Mutating a minibinder against a Streptomyces DUF4232 protein

The target is a DUF4232 domain-containing protein from Streptomyces, possibly a single domain of it: MRVTRKAAALGAATALLAGGMLAGTPAVAAPAAACTGDQLSDTGAERTDSTHVRFTVVVNSGPACELRGFPTVALAGQGSPDRNKPLRVVPRGEARPVLLSVGGTASTVLTFTPVLGEADGYCASGADPTVAPSLVVGVARTGFQVAPSDGGQFALCGDTVRATAFRSP

The starting design is a 76-residue helical minibinder: GKHMSKKELRKYFLENFEDYKKEFYELLKKYGLDDMSEEEKNFLFDVFVVLYVMESLKHGTILDVEENFIEFMKKQ

Backbone model:
Amino acid sequence: MRVTRKAAALGAATALLAGGMLAGTPAVAAPAAACTGDQLSDTGAERTDSTHVRFTVVVNSGPACELRGFPTVALAGQGSPDRNKPLRVVPRGEARPVLLSVGGTASTVLTFTPVLGEADGYCASGADPTVAPSLVVGVARTGFQVAPSDGGQFALCGDTVRATAFRSP
Amino acid sequence: GKHMSKKELRKYFLENFEDYKKEFYELLKKYGLDDMSEEEKNFLFDVFVVLYVMESLKHGTILDVEENFIEFMKKQ
């Protein structure tokens, strides 16, 4: 005895069409797209103490977007941001998505190994310190070149920087 | 502790840099704070040693490593 497959197919086809429309399950809003570099402006690199720099971006345009992850960080001169010396980034803590709308901000906190001395800077290791007028901070696949907001230059020892993920206030 | 000039302290800390690194790693183990990458441990030491040297220079003496380690790690 054969059960006719046409009746099952017709029932399945009808259920699919009716089910699709009747299921009317409200879609959970799709996750916001990742922020693009074009949506972001930096608001500066603030030296908060002898070892820390806070780098902040603001969403200047476009739809709400997600920012997630750690920065890249490089030292640079006063010229093109493409001429830079990358630092090795040591992550601090975990990266969580940050949802930002226009006017929303997110920051990473960078920790540098400070230079000792006042007139003659030196490193505790005996290595030579590095001085650079700017950083290039990578976020949303885009590099932002910044000088210290209080003037002067960045000074550090070694080739490593510790960074938090980007976080909102 | 013995009062030392800034030049004497600078020389001492440079000559003993690797010993301070070993001691820092031992203190991480002692306090159960060594569950992190070697890269993170090295970075923490690099910051710690600078702050420790700065404080020792202010006091004109070699400060207690363990007391300064505890205070440093509280802020991390």
């Amino acid at each position: 005895m054969r059960v006719t497959r046409k009746a099952a197919a017709l029932g399945a086809a009808t259920a699919l069409l009716a089910g699709g429309m009747l299921a009317g399950t409200p879609a959970v809003a799709a996750p916001a797209a990742a922020c693009t570099g074009d949506q972001l402006s930096d608001t500066g690199a603030e030296r908060t103490d002898s070892t820390h720099v806070r780098f902040t971006v603001v969403v200047n345009s476009g739809p709400a977007c997600e920012l997630r992850g750690f920065p890249t960080v490089a030292l640079a001169g006063q010229g093109s941001p493409d001429r830079n010396k990358p630092l090795r980034v040591v992550p601090r803590g975990e990266a969580r998505p940050v949802l930002l709308s226009v006017g929303g901000t997110a920051s990473t906190v960078l920790t540098f190994t400070p230079v000792l001395g006042e007139a003659d800077g030196y490193c505790a290791s005996g290595a030579d310190p590095t001085v650079a007028p700017s950083l290039v901070v990578g976020v949303a696949r885009t590099g932002f070149q910044v000088a210290p907001s209080d003037g002067g230059q960045f000074a550090l020892c070694g080739d490593t920087v510790r960074a938090t993920a980007f976080r909102s206030p | 502790g013995k009062h030392m000039s800034k030049k004497e302290l600078r020389k001492y800390f440079l000559e003993n840099f690797e010993d301070y690194k070993k001691e820092f790693y031992e203190l991480l183990k002692k306090y159960g704070l060594d569950d992190m990458s070697e890269e993170e441990k090295n970075f923490l030491f690099d910051v710690f040693v600078v702050l420790y040297v700065m404080e020792s220079l202010k006091h004109g003496t070699i400060l207690d490593v363990e007391e300064n380690f505890i205070e440093f790690m509280k802020k991390q």

The site comprises the target's strand residues R88, V90, P91, T111, T160 and R162, with loop residues S50, T51, R92, F112, T113, P114, L116, Y122 and A124 to G126. Binder helix 2 initially lies across it, helix 1 meets the target's Y122 to S125 stretch, and the binder's C-terminus reaches target R92. The structures and the effects on binding all come from calculation, not experiment. Each step mutates the current lead, which at first is the starting design.

Step 1. With E39->F and F43->V, the predicted grip on the target is looser than before. In helix 2, E39 forms a salt bridge with target R88 and rests on V90, while F43 lies against the target's T111, F112 and T160 to R162. The mutations remove a charge partner and a broad ring, but the variant has no reliable pose, and neither can be blamed individually.

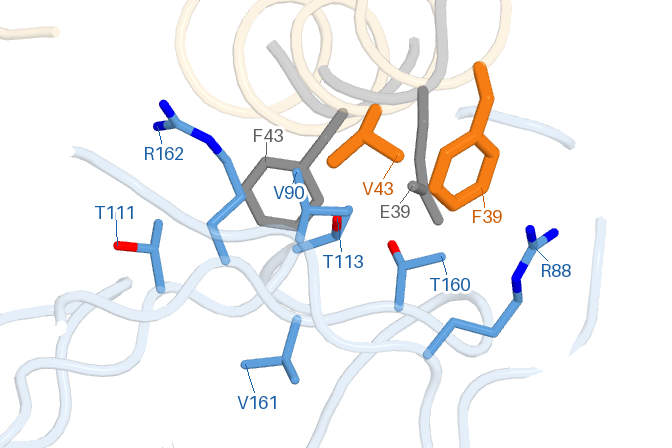
F43->V and E39->F, with old side chains gray, new ones orange, and target residues including R88, V90, T160 and R162 blue. In every panel, a dashed line is a polar contact in that particular model; the description keeps to bonds found in a majority of the models.

Step 2. Incorporating G60->N is expected to reduce affinity. G60 sits in a binder loop with no lasting target contact, and the variant cannot be placed with confidence. Contacts do not explain the result, though the loop may depend on glycine's backbone freedom.

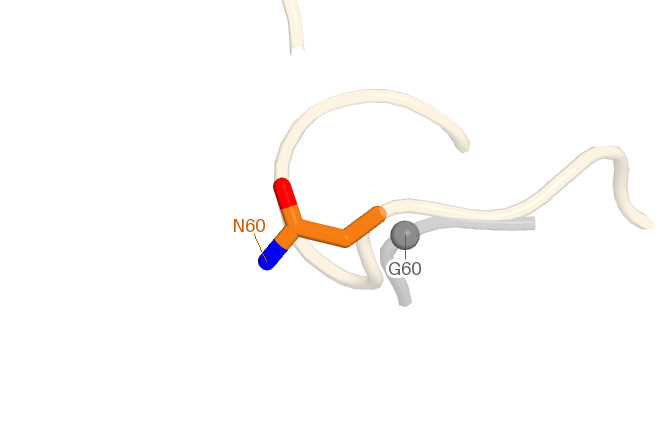
G60->N, with no target residue near enough to draw.

Step 3. The combination of F43->R and K75->R gives a looser predicted binder than the current lead. K75, in helix 3, only grazes target R92, whereas F43 is central. An arginine at 43 would put positive charge near target R162, a plausible liability, but the pose is uncertain and the mutations are not separated.

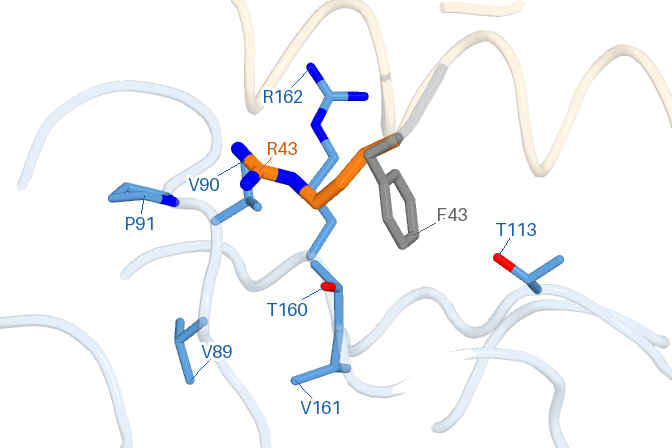
F43->R, with the variant laid onto the earlier pose, near target V90, T113, T160 and R162.

Step 4. The computed effect of R10->F with K75->Q is unfavorable. R10, in helix 1, rests against target Y122, and K75 brushes R92. An aromatic ring might seem a natural partner for tyrosine, yet arginine also stacks well on rings and is easier to leave exposed to water. No dependable pose emerges to show which mutation matters.

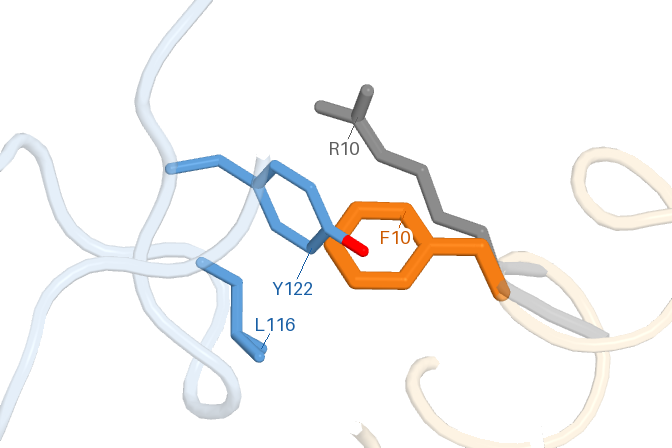
R10->F, with the variant laid onto the earlier pose, beside target L116 and Y122.

Step 5. The binder with I70->K roughly matches the current lead in predicted binding. Neither side chain at this helix 3 position keeps in touch with the target, which may be why a charge is tolerated. The starting design remains the lead.

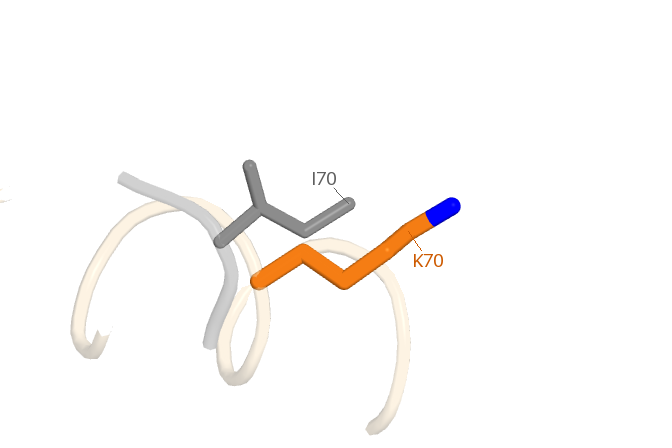
I70->K, with no target residue within drawing range.

Step 6. The predicted outcome for F17->V is a gain. The helix 1 ring lies on target A124 and S125, and the shorter valine gives up that contact. Elsewhere, binder L44 now packs against target R162. A small resettling of the binder could be responsible, though the contacts offer only a partial explanation. This variant becomes the current lead.

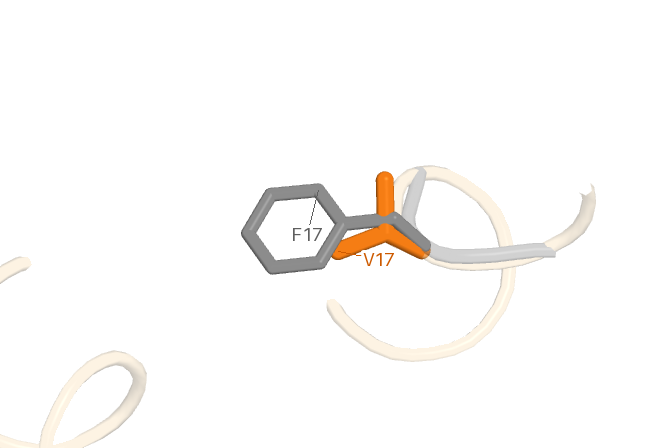
F17->V, with the old binder laid onto the new pose and no target residue close enough to draw.

Step 7. With L44->N, V47->K and Q76->D, the modelled grip is far looser. In the current lead, L44 packs against target R162, V47 against T51 and T113, and the terminal Q76 makes a backbone hydrogen bond to R92. Polar replacements probably spoil the nonpolar face of helix 2, but the variant lacks a trustworthy pose, and the loss belongs to the whole set.

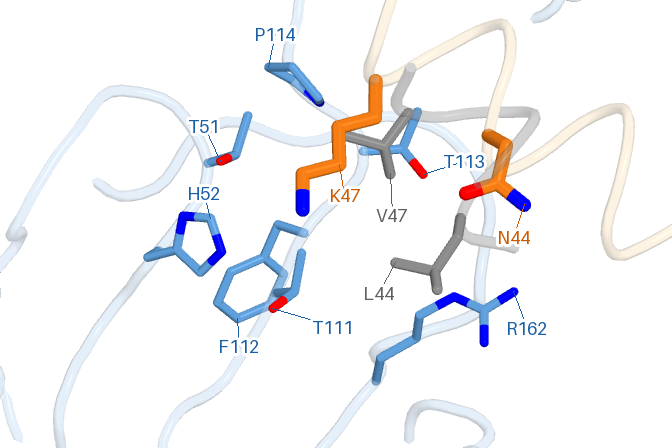
V47->K and L44->N, near target T51, T111, T113 and R162.

Step 8. Introducing F43->Y, L51->K and K75->V is predicted to reduce affinity. F43 occupies the patch around target T111 and T160, L51 leans on target T51, and K75 skims target H52. A hydroxyl and a charge on helix 2 may both be costly to shield from water, although no convincing pose is available to confirm this.

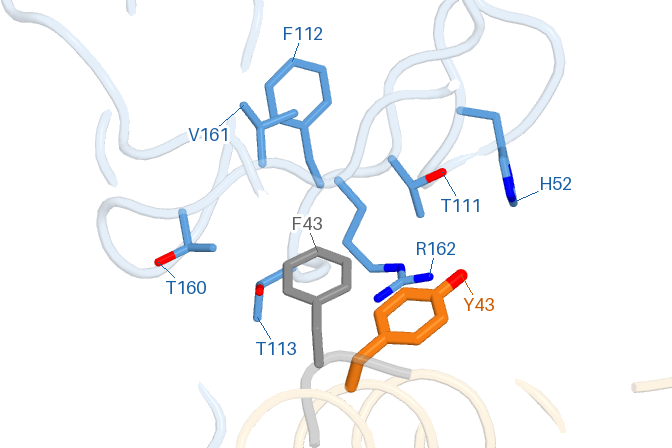
F43->Y, among target T111, F112, T113, T160 and R162.

Step 9. G60->N, now made in the lead carrying V17, again yields a looser predicted binder. As before, the glycine has no persistent target contact and the variant's placement is uncertain. The same result in both backgrounds suggests a role in the shape of the binder's own loop.

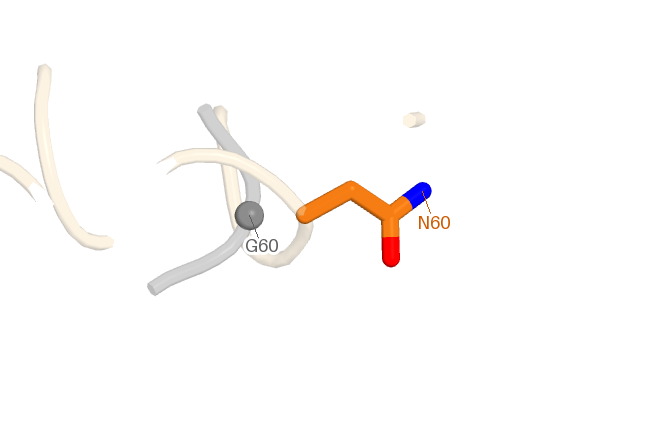
G60->N in the V17 background, with no target residue near enough to show.

Step 10. The computed effect of Y25->K, V50->S and I70->K together is strongly favorable. Position 25 in helix 1 and position 70 have no regular target contact before or after. In helix 2, V50 touches target P114 and L116, while the smaller serine keeps only P114. Serine may sit more easily against this loop, or the lysines may suit the binder's surface. I70->K alone was about neutral earlier, but neither of the others is isolated. All three pass into the current lead.

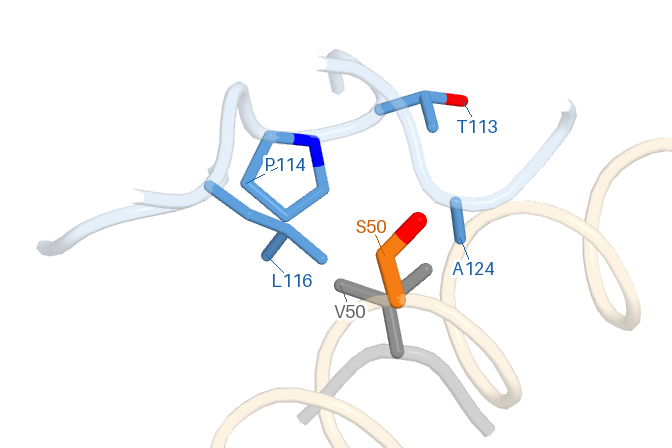
V50->S, beside target T113, P114, L116 and A124.

Step 11. The binder with F43->Y alone falls far short of the current lead in predicted binding. Phenylalanine fits against the target's T111, F112 and T160 to R162, whereas the tyrosine variant finds no credible pose. The only difference is a hydroxyl, so the patch appears to lack either room or a hydrogen-bonding partner for it.

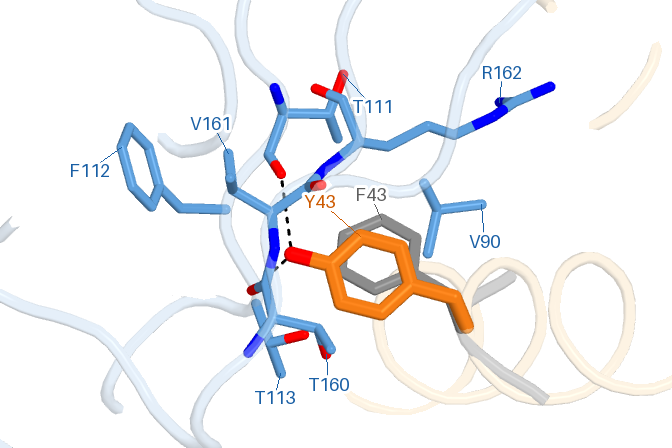
F43->Y, with target V90, T111, F112, T160 and R162.

Step 12. The predicted outcome for L14->R with D46->H is a large loss. L14, in helix 1, packs against target S125, and arginine does not maintain the contact. Position 46 in helix 2 just grazes target T113 with either side chain. Binder V53 also loses touch with target L116, suggesting that this end of the interface loosens, although either mutation could contribute.

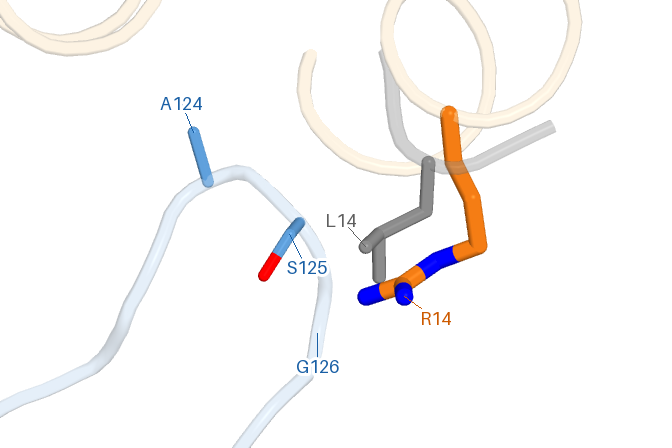
L14->R, next to target A124, S125 and G126.

Step 13. With V17->F and F43->V, the predicted grip is tighter. The restored F17 again lies on target A124 and S125, and V43 covers a smaller patch than the ring did, at V90 and T160. Binder D46 gains packing on target T113, M54 on P114, and K75 a backbone hydrogen bond to R92. Binder E40 loses its salt bridge to target R162, and V47 leaves T113.

The smaller side chain may let helix 2 settle differently. Since F17->V helped earlier and F43->V was part of a losing pair in step 1, these effects probably depend on background. Both mutations enter the current lead.

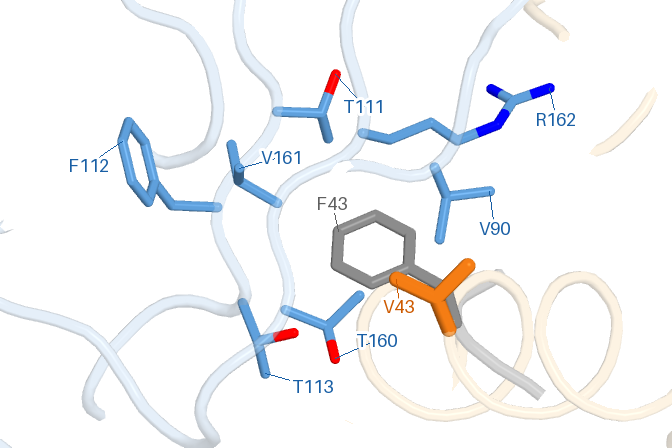
F43->V, amid target V90, T111, T160 and R162.

Step 14. Incorporating F17->T and Q76->Y is expected to leave affinity about the same. Threonine abandons target A124 and S125. Where Q76 hydrogen-bonds to target R162, tyrosine bonds to T51, packs against T51, H52 and T111, and makes backbone hydrogen bonds to R92 and R162. Binder L14 settles on target S125 and E40 regains its salt bridge, but the contacts just acquired by D46, M54 and K75 disappear. Gains and losses seem to cancel, and the lead is unchanged.

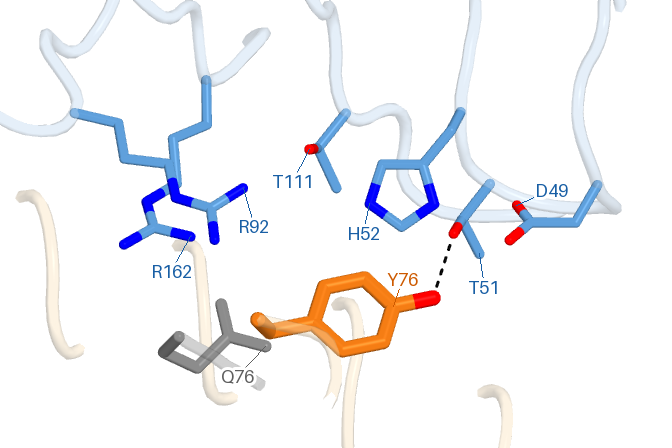
Q76->Y, with target T51, H52, R92, T111 and R162.

Step 15. The set L14->M, E40->I and V47->S produces a far looser predicted binder. Methionine reaches target Y122, where leucine skirted A124 to G126. In helix 2, I40 only brushes target V90, on which E40 packed, and S47 trades valine's packing on T111 for a glancing contact with T113. Binder E39 also stops packing on target R88 and V90, and D46 on T113. Poorer seating of helix 2 is a likely cause, but no single mutation is implicated.

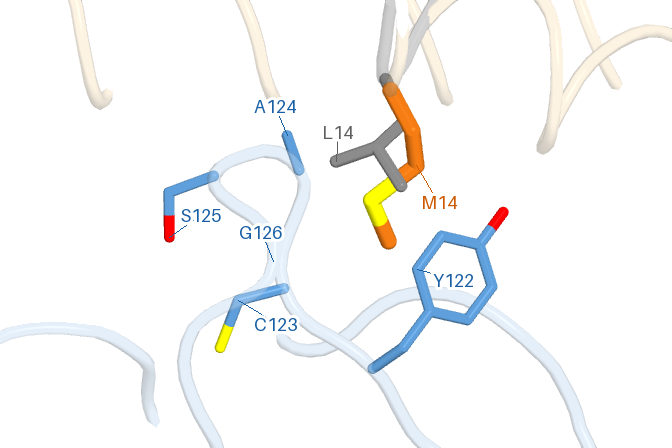
L14->M, alongside target Y122 through G126.

The best design is that of step 13, carrying Y25->K, F43->V, V50->S and I70->K. Its modelled interface is confident, and it is predicted to bind far better than the start: GKHMSKKELRKYFLENFEDYKKEFKELLKKYGLDDMSEEEKNVLFDVFVSLYVMESLKHGTILDVEENFKEFMKKQ

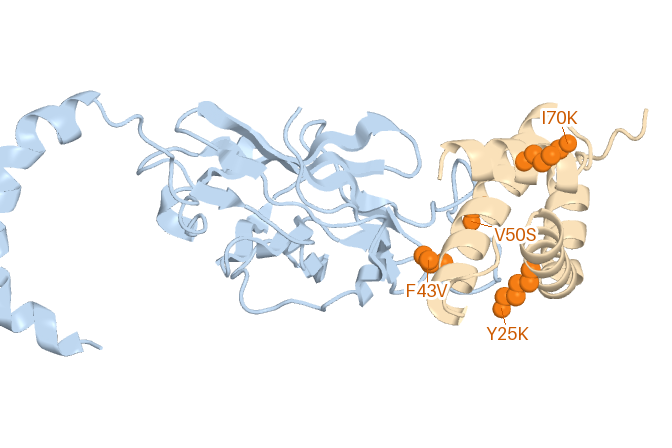
The final complex, with the target pale blue, the binder pale orange and side chains that differ from the start as orange spheres.

The predictions favor a largely nonpolar helix 2 face: binder V43 on target V90 and T160, L44 on R162, V47 on T111, L51 on T51, and V53 and M54 at the P114 to L116 loop. Small S50 fits against target P114. Acidic side chains line this face, with binder E39 pairing with target R88, E40 resting on V90 and D46 on T113. Binder R10 and F17 cover target Y122, A124 and S125, though the ring at 17 is not essential, and K75 and Q76 hydrogen-bond to target R92 and R162.

The predictions argue most directly against tyrosine at binder position 43 and asparagine in place of G60. Arginine at 14 or 43 and polar replacements at 44, 47 or 51 also look unpromising, though these appear only in combinations. Extra contact alone is an unreliable guide, since each predicted improvement includes a smaller side chain at the interface.